# Designing a nanobody against endoribonuclease YbeY

The target is YbeY from Clostridia, a bacterial endoribonuclease involved in ribosomal RNA maturation.

Target sequence: MEIFIENIQDKIEITDEILELMEKAIKMCLEHEKFEYPYEVSIILTDNEKIREINYEQRNIDKPTDVLSFPIVDMYDGVIKSSQGDFDLDEGRIILGDILISMEKAKEQSMEYGHSFERELIFLLTHGVFHLLGYDHDTPEREKKMFEKQEAILKSLNLERN

The binder is a 118-residue nanobody with this starting sequence: QVQLVESGGGLVRPGGSLRLSCAASGSISSFSRVGWYRQAPGKQRELVARIIILGVIIYADSVKGRFTISRDNAKNAVYLQMNSLKPEDTAVYYCNAQTGAPGGESYWGQGTQVTVSS

Predicted complex (target, then binder):
């Protein structure tokens, strides 16, 4: 597997400890889902202004948001759909997609919710990863399923709070 | 359907430079990801450089500071400037372009050989 974390913002300090935690969280999500293919994924650490621009360009919403996910692989609830497999099972790693996180929004939300910055960051990151794996919260049943998977990862990292 | 054709490969001495070009047969402006991958004999194909949304560029650690990727949507082309080449850079280099939608289109070129040897 290959995890690329690219920092393009200067508002929030990024420590090696945070980068290691993020990489561990991503690996745990894929292991929890028993994703057996070699993969690559890109995480872009951005600010409110840049994520607002993307949110406007991609979703026609001119507001900052906390996380955006751009899947490449056509998946549903952790399972690769067979008709898209040749595209996504090329020689090498499966390219899952890109996740953008506003570090500013993560900090703001950690302060609003009363938990650590690390917990908020990893919550947003796992949310993005499960979206790349085809999970969604478009129904109450799917929302519960996705939330339970995220909380299991957070618990395994000693980041639970609730 | 889009076809990608790489050019600019060849034999070069360590420390030398090459510029790879990837010409597309159609518009690439709608592709959210364009990039270069490489495959050395007996190894898996690996990322070299990729341009994603907002022009954010991702480089493999092994090429950071030496390689520069660019795209020219008006010319339907993707480029890779390779400087300070090392024997470890010897591989077939592939151009790739992808749409941003799940299950969308992904196109690969046939590859161009780069050989770095003294």

The site spans target strands bearing hydrophobic residues (F4, I44, F70, L100) and polar or acidic ones (E6, E40, S42, D98), along with a neighboring helix and loops. The nanobody meets it with its framework and its three variable loops, CDR1 to CDR3. Numbering runs sequentially along each chain and follows no antibody scheme.

All structures and outcomes here come from prediction, not from measurement. Each mutant is compared with the template, meaning the best design so far.

## Mutant 1: R33Y

R33Y, in CDR1, is predicted to be harmful. The arginine lies against target I72 and forms a salt bridge with target D98. Tyrosine still hydrogen-bonds to D98 and reaches target F70, but gives up both the I72 contact and the charge pairing. A neutral hydrogen bond appears to be a poor substitute here.

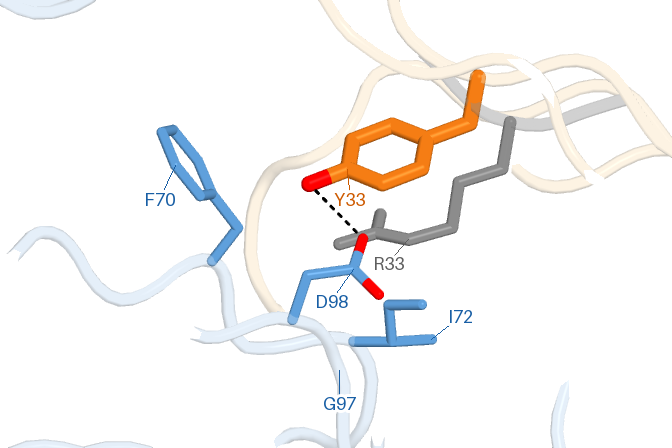
R33Y, with the old side chain in gray, the new one in orange, and target F70, I72 and D98 in blue. Dashes in these pictures mark polar contacts in a single prediction; the discussion ignores those that don't recur across predictions.

## Mutant 2: R33P and I52L

Combining R33P in CDR1 with I52L in CDR2 makes the design far less likely to bind, by the model. Proline only grazes target D98, while leucine keeps target I44 but loses D98. The pose shifts, and binder R50 loses its bonds to target E40 and S42. Proline removes a charge and restricts the backbone, though the blame cannot be divided between the mutations.

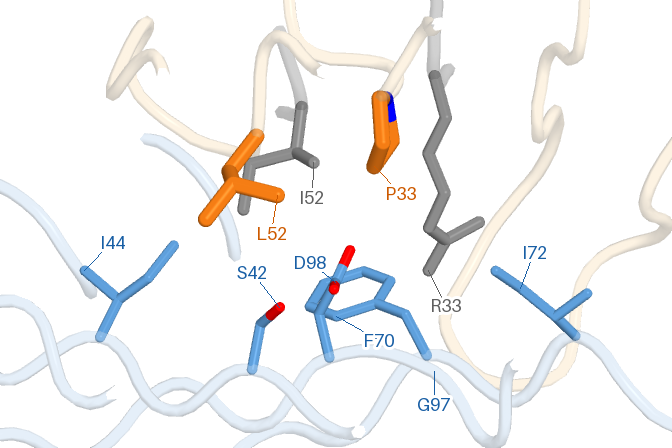
R33P and I52L, with target S42, I44, F70, I72 and D98.

## Mutant 3: I53L

The CDR2 mutation I53L is predicted to be harmless, with no gain, so the template stays. Isoleucine contacts target I54, F70 and L100, whereas leucine retains only F70. Elsewhere, binder Y37 picks up target I95. The position seems to tolerate a differently branched hydrophobic side chain.

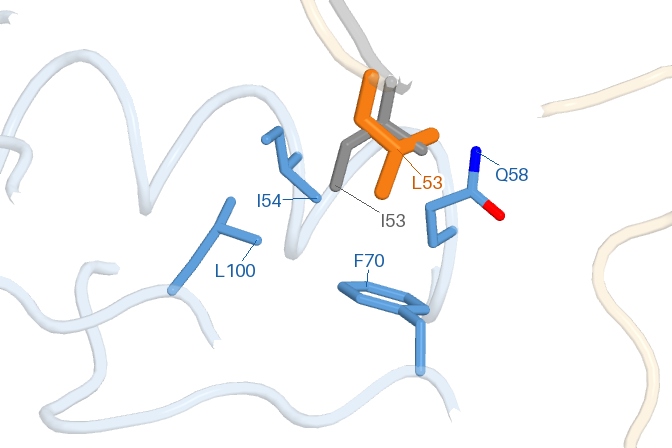
I53L, with target I54, Q58, F70 and L100.

## Mutant 4: A101V

A101V, in CDR3, is predicted to be helpful and enters the template. Alanine brushes target P71 and I72; valine does the same and also comes near target D86. Binder I53 loses its contact with target I54. These contacts do not explain the gain, although a β-branched residue might steady the loop.

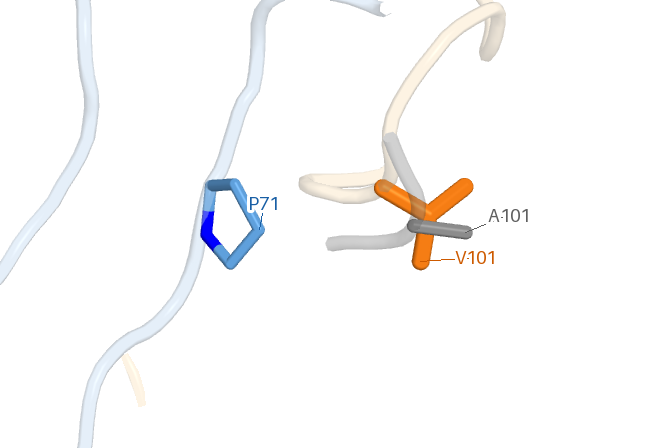
A101V, with target P71.

## Mutant 5: I53L alongside V101

On the new template, I53L leaves the design about as likely to bind, by the model, and is not kept. Both isoleucine and leucine now rest against target Q58 and F70. The same outcome in two backgrounds suggests that this surface has little preference between the isomers.

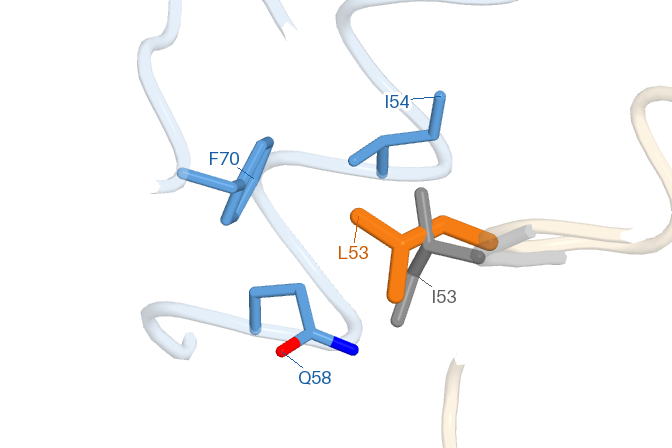
I53L, with target I54, Q58 and F70.

## Mutant 6: T99Y and G104Q

Together, the CDR3 mutations T99Y and G104Q are predicted to be harmful. Neither threonine nor tyrosine at binder position 99 holds a stable contact with the target. Binder G104 skims target G85 and D86, and glutamine skims only D86. So small a change explains little; either mutation might instead disturb the loop's shape.

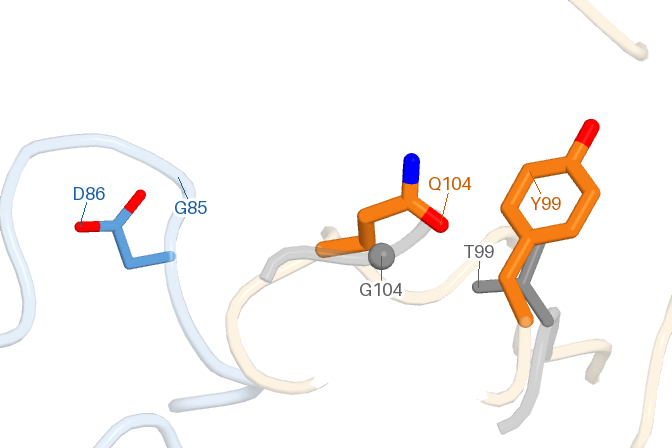
T99Y and G104Q, with target G85 and D86.

## Mutant 7: P102Y

P102Y, in CDR3, is predicted to be harmless but no improvement, and proline stays. Proline sits against target P71 and D74, while tyrosine meets target F70 in a shifted pose. Among other changes, binder R45 gains a salt bridge to target D88 and binder K64 loses one to target E6. Gains and losses may roughly cancel.

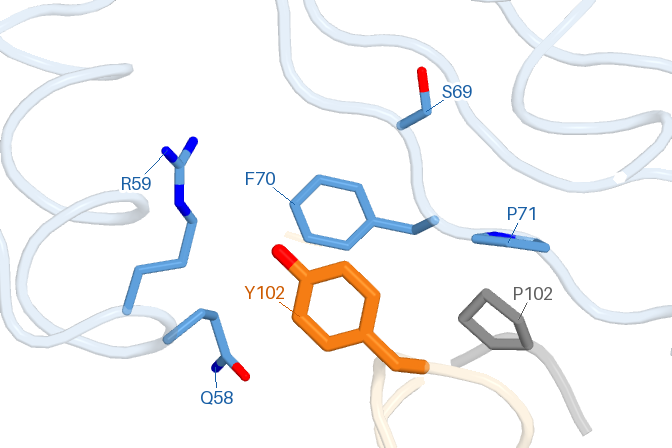
P102Y, with the old binder laid onto the new pose, beside target Q58, R59, F70 and P71.

## Mutant 8: G100Y

With G100Y in CDR3, the design is more likely to bind, by the model, and becomes the template. Glycine makes only glancing contact with target P71 and I72. Tyrosine fits against target F70, I72 and D98 and hydrogen-bonds to D98. A ring tipped with a hydroxyl plausibly suits this hydrophobic patch with its acidic edge.

The pose also shifts, bringing binder F31 against target I54, Q58 and F70, while framework hydrogen bonds to target E40 and R93 disappear.

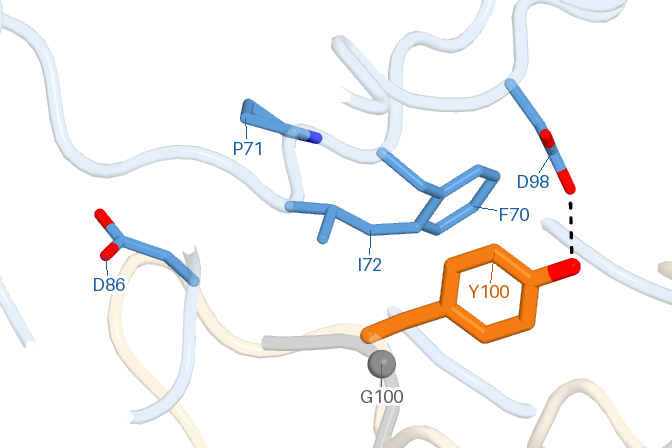
G100Y, with target F70, P71, I72 and D98.

## Mutant 9: I58Q and T99P

I58Q in CDR2 and T99P in CDR3 are jointly predicted to be helpful, and both join the template. Binder I58 leans on target F4 and E6. Glutamine keeps the F4 contact and hydrogen-bonds to target E6 and S42, polar partners that suit an amide. Proline, like the threonine before it, just brushes target I72, but may stiffen the loop. The framework also gains contacts with target L89 and E91. Neither mutation is tested alone, so the credit belongs to the pair.

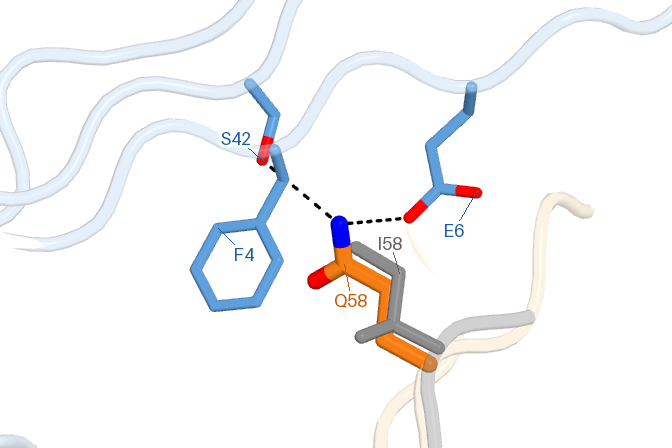
I58Q, with target F4, E6 and S42.

## Mutant 10: S106G

The CDR3 mutation S106G is predicted to be harmless, and the template is unchanged. Serine has only a marginal contact with target L89, and glycine has no lasting contact at all. This side chain probably contributes little to the interface.

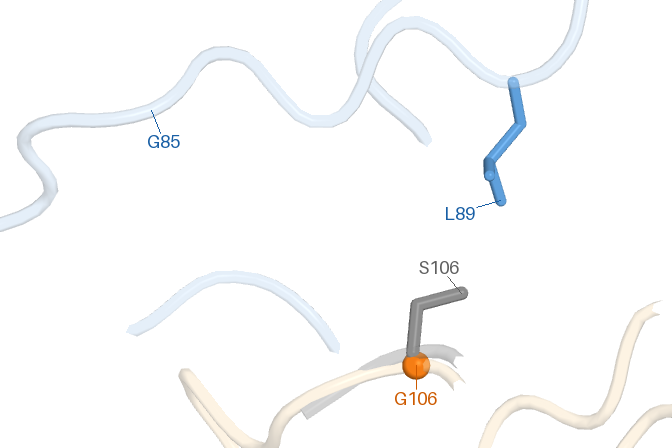
S106G, with target G85 and L89.

## Mutant 11: R50H and P102G

R50H in CDR2 with P102G in CDR3 makes binding less likely, by the model. Histidine, shorter and mostly neutral, loses the arginine's salt bridge to target E40. Glycine loses the proline's contacts with target P71 and D74. Binder V101 gains a backbone hydrogen bond to target P71, but binder G103 loses its own to target I72. Either mutation, or both, could be responsible.

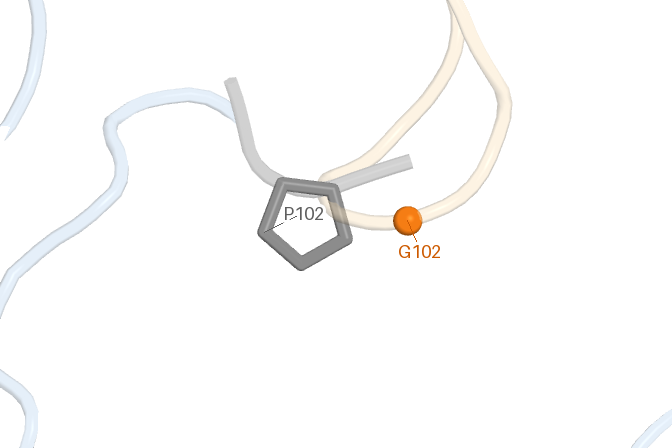
P102G, with the old binder laid onto the new pose and no target residue near enough to draw.

## Mutant 12: G103W

G103W, in CDR3, is predicted to be harmful. The glycine backbone hydrogen-bonds to the backbone of target I72; tryptophan loses that bond and merely grazes target D74. Binder Y100 also parts from I72, and framework contacts with target L89 and E91 drop away. The large ring seems to offer little in return.

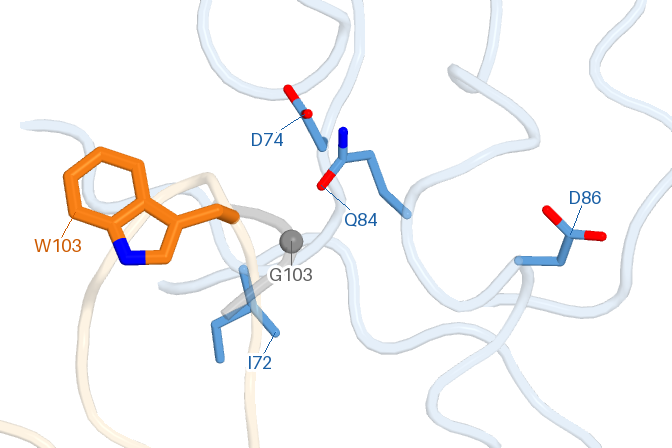
G103W, with target I72, D74, Q84 and D86.

## Mutant 13: Y100D

By the model, Y100D in CDR3 leaves the nanobody less likely to bind. Aspartate keeps none of the tyrosine's contacts with target F70, I72 and D98, and binder F31 comes away from target Q58 and F70. A short, negative side chain probably covers the hydrophobic patch poorly and may be repelled by D98.

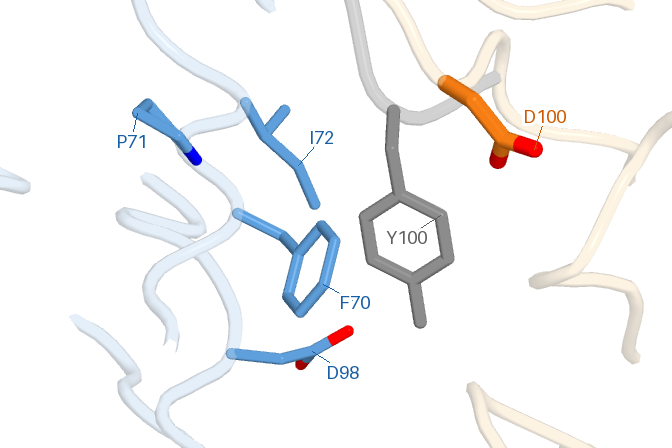
Y100D, with target F70, P71, I72 and D98.

## Mutant 14: G103H

The CDR3 mutation G103H is predicted to be harmful. Histidine forfeits glycine's backbone hydrogen bond to target I72 and finds no stable partner. Binder P102 loses target P71 and D74, and binder R45 loses its hydrogen bond to the target L89 backbone. The disturbance appears to spread beyond the mutated residue.

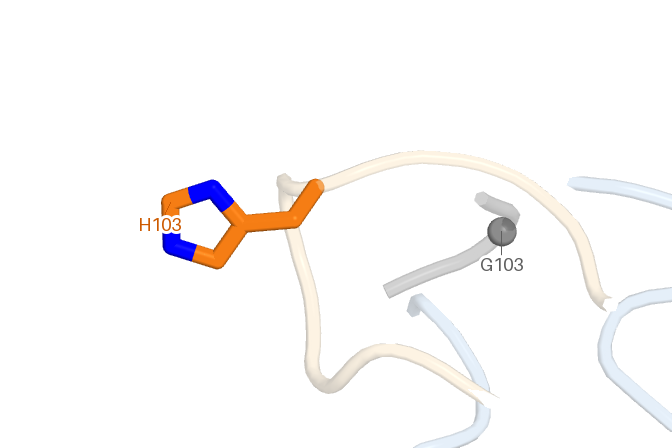
G103H, with the old binder laid onto the new pose and no target residue close enough to show.

## Mutant 15: V56L

V56L, in CDR2, gives a design that is less likely to bind, by the model. Valine and leucine both contact target E6, I8 and I44. However, nearby binder L54 loses target I8 and T46, and binder R45 again loses its bond to target L89. The longer side chain may nudge its neighbors out of place while keeping its own partners.

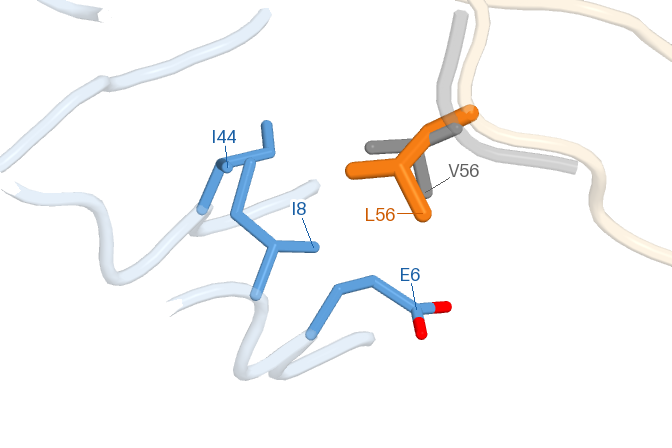
V56L, with target E6, I8 and I44.

## Mutant 16: G103Y

G103Y, in CDR3, is predicted to be harmless, though no better, so glycine stays. Tyrosine loses the backbone bond to target I72 and holds no stable contact, while binder P102 leaves target P71 and D74. This time, binder V101 settles against P71 with a backbone hydrogen bond, and binder I52 reaches target D98. These gains may offset the losses. Bulk alone therefore cannot explain the tryptophan and histidine outcomes.

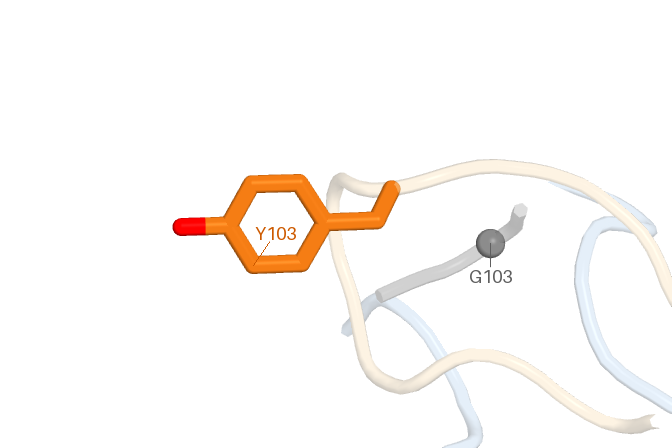
G103Y, with the old binder laid onto the new pose and no target residue within drawing range.

## The final design

The best design is mutant 9, which carries I58Q, T99P, G100Y and A101V. By the model, it is far more likely to bind than the starting nanobody, and its interface is predicted with confidence.

Final sequence: QVQLVESGGGLVRPGGSLRLSCAASGSISSFSRVGWYRQAPGKQRELVARIIILGVIQYADSVKGRFTISRDNAKNAVYLQMNSLKPEDTAVYYCNAQPYVPGGESYWGQGTQVTVSS

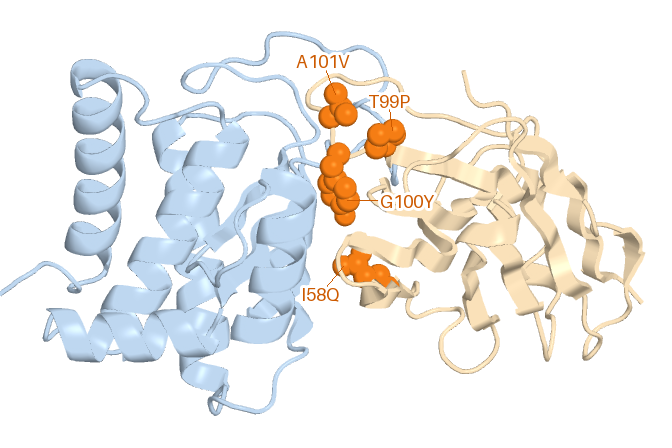
The final complex, with the target in pale blue, the binder in pale orange, and side chains that differ from the start as orange spheres.

## What this target wants from a binder

Around target F70, I72 and D98, the predictions favor side chains that combine packing with a polar bond: binder R33 for its salt bridge and binder Y100 for its ring and hydroxyl. Binder F31 adds aromatic cover for target F70.

In CDR2, the favored design places hydrophobic I52, I53, L54 and V56 over target I8, I44, I54 and L100, and pairs binder R50 with target E40. Binder Q58, favored together with P99, offers an amide to target E6 and S42. In CDR3, valine is preferred to alanine at 101, while P102 and G103 follow the target stretch from P71 to D74. Framework residues, including Y37, R45 and W108, meet the target loop from D88 to E91.

The predictions argue against tyrosine at binder position 33, leucine at 56, aspartate at 100, and tryptophan or histidine at 103. They also disfavor T99Y with G104Q, R50H with P102G, and especially R33P with I52L. There is more latitude for I53L, P102Y, G103Y and S106G, each tolerated on its own without predicted gain.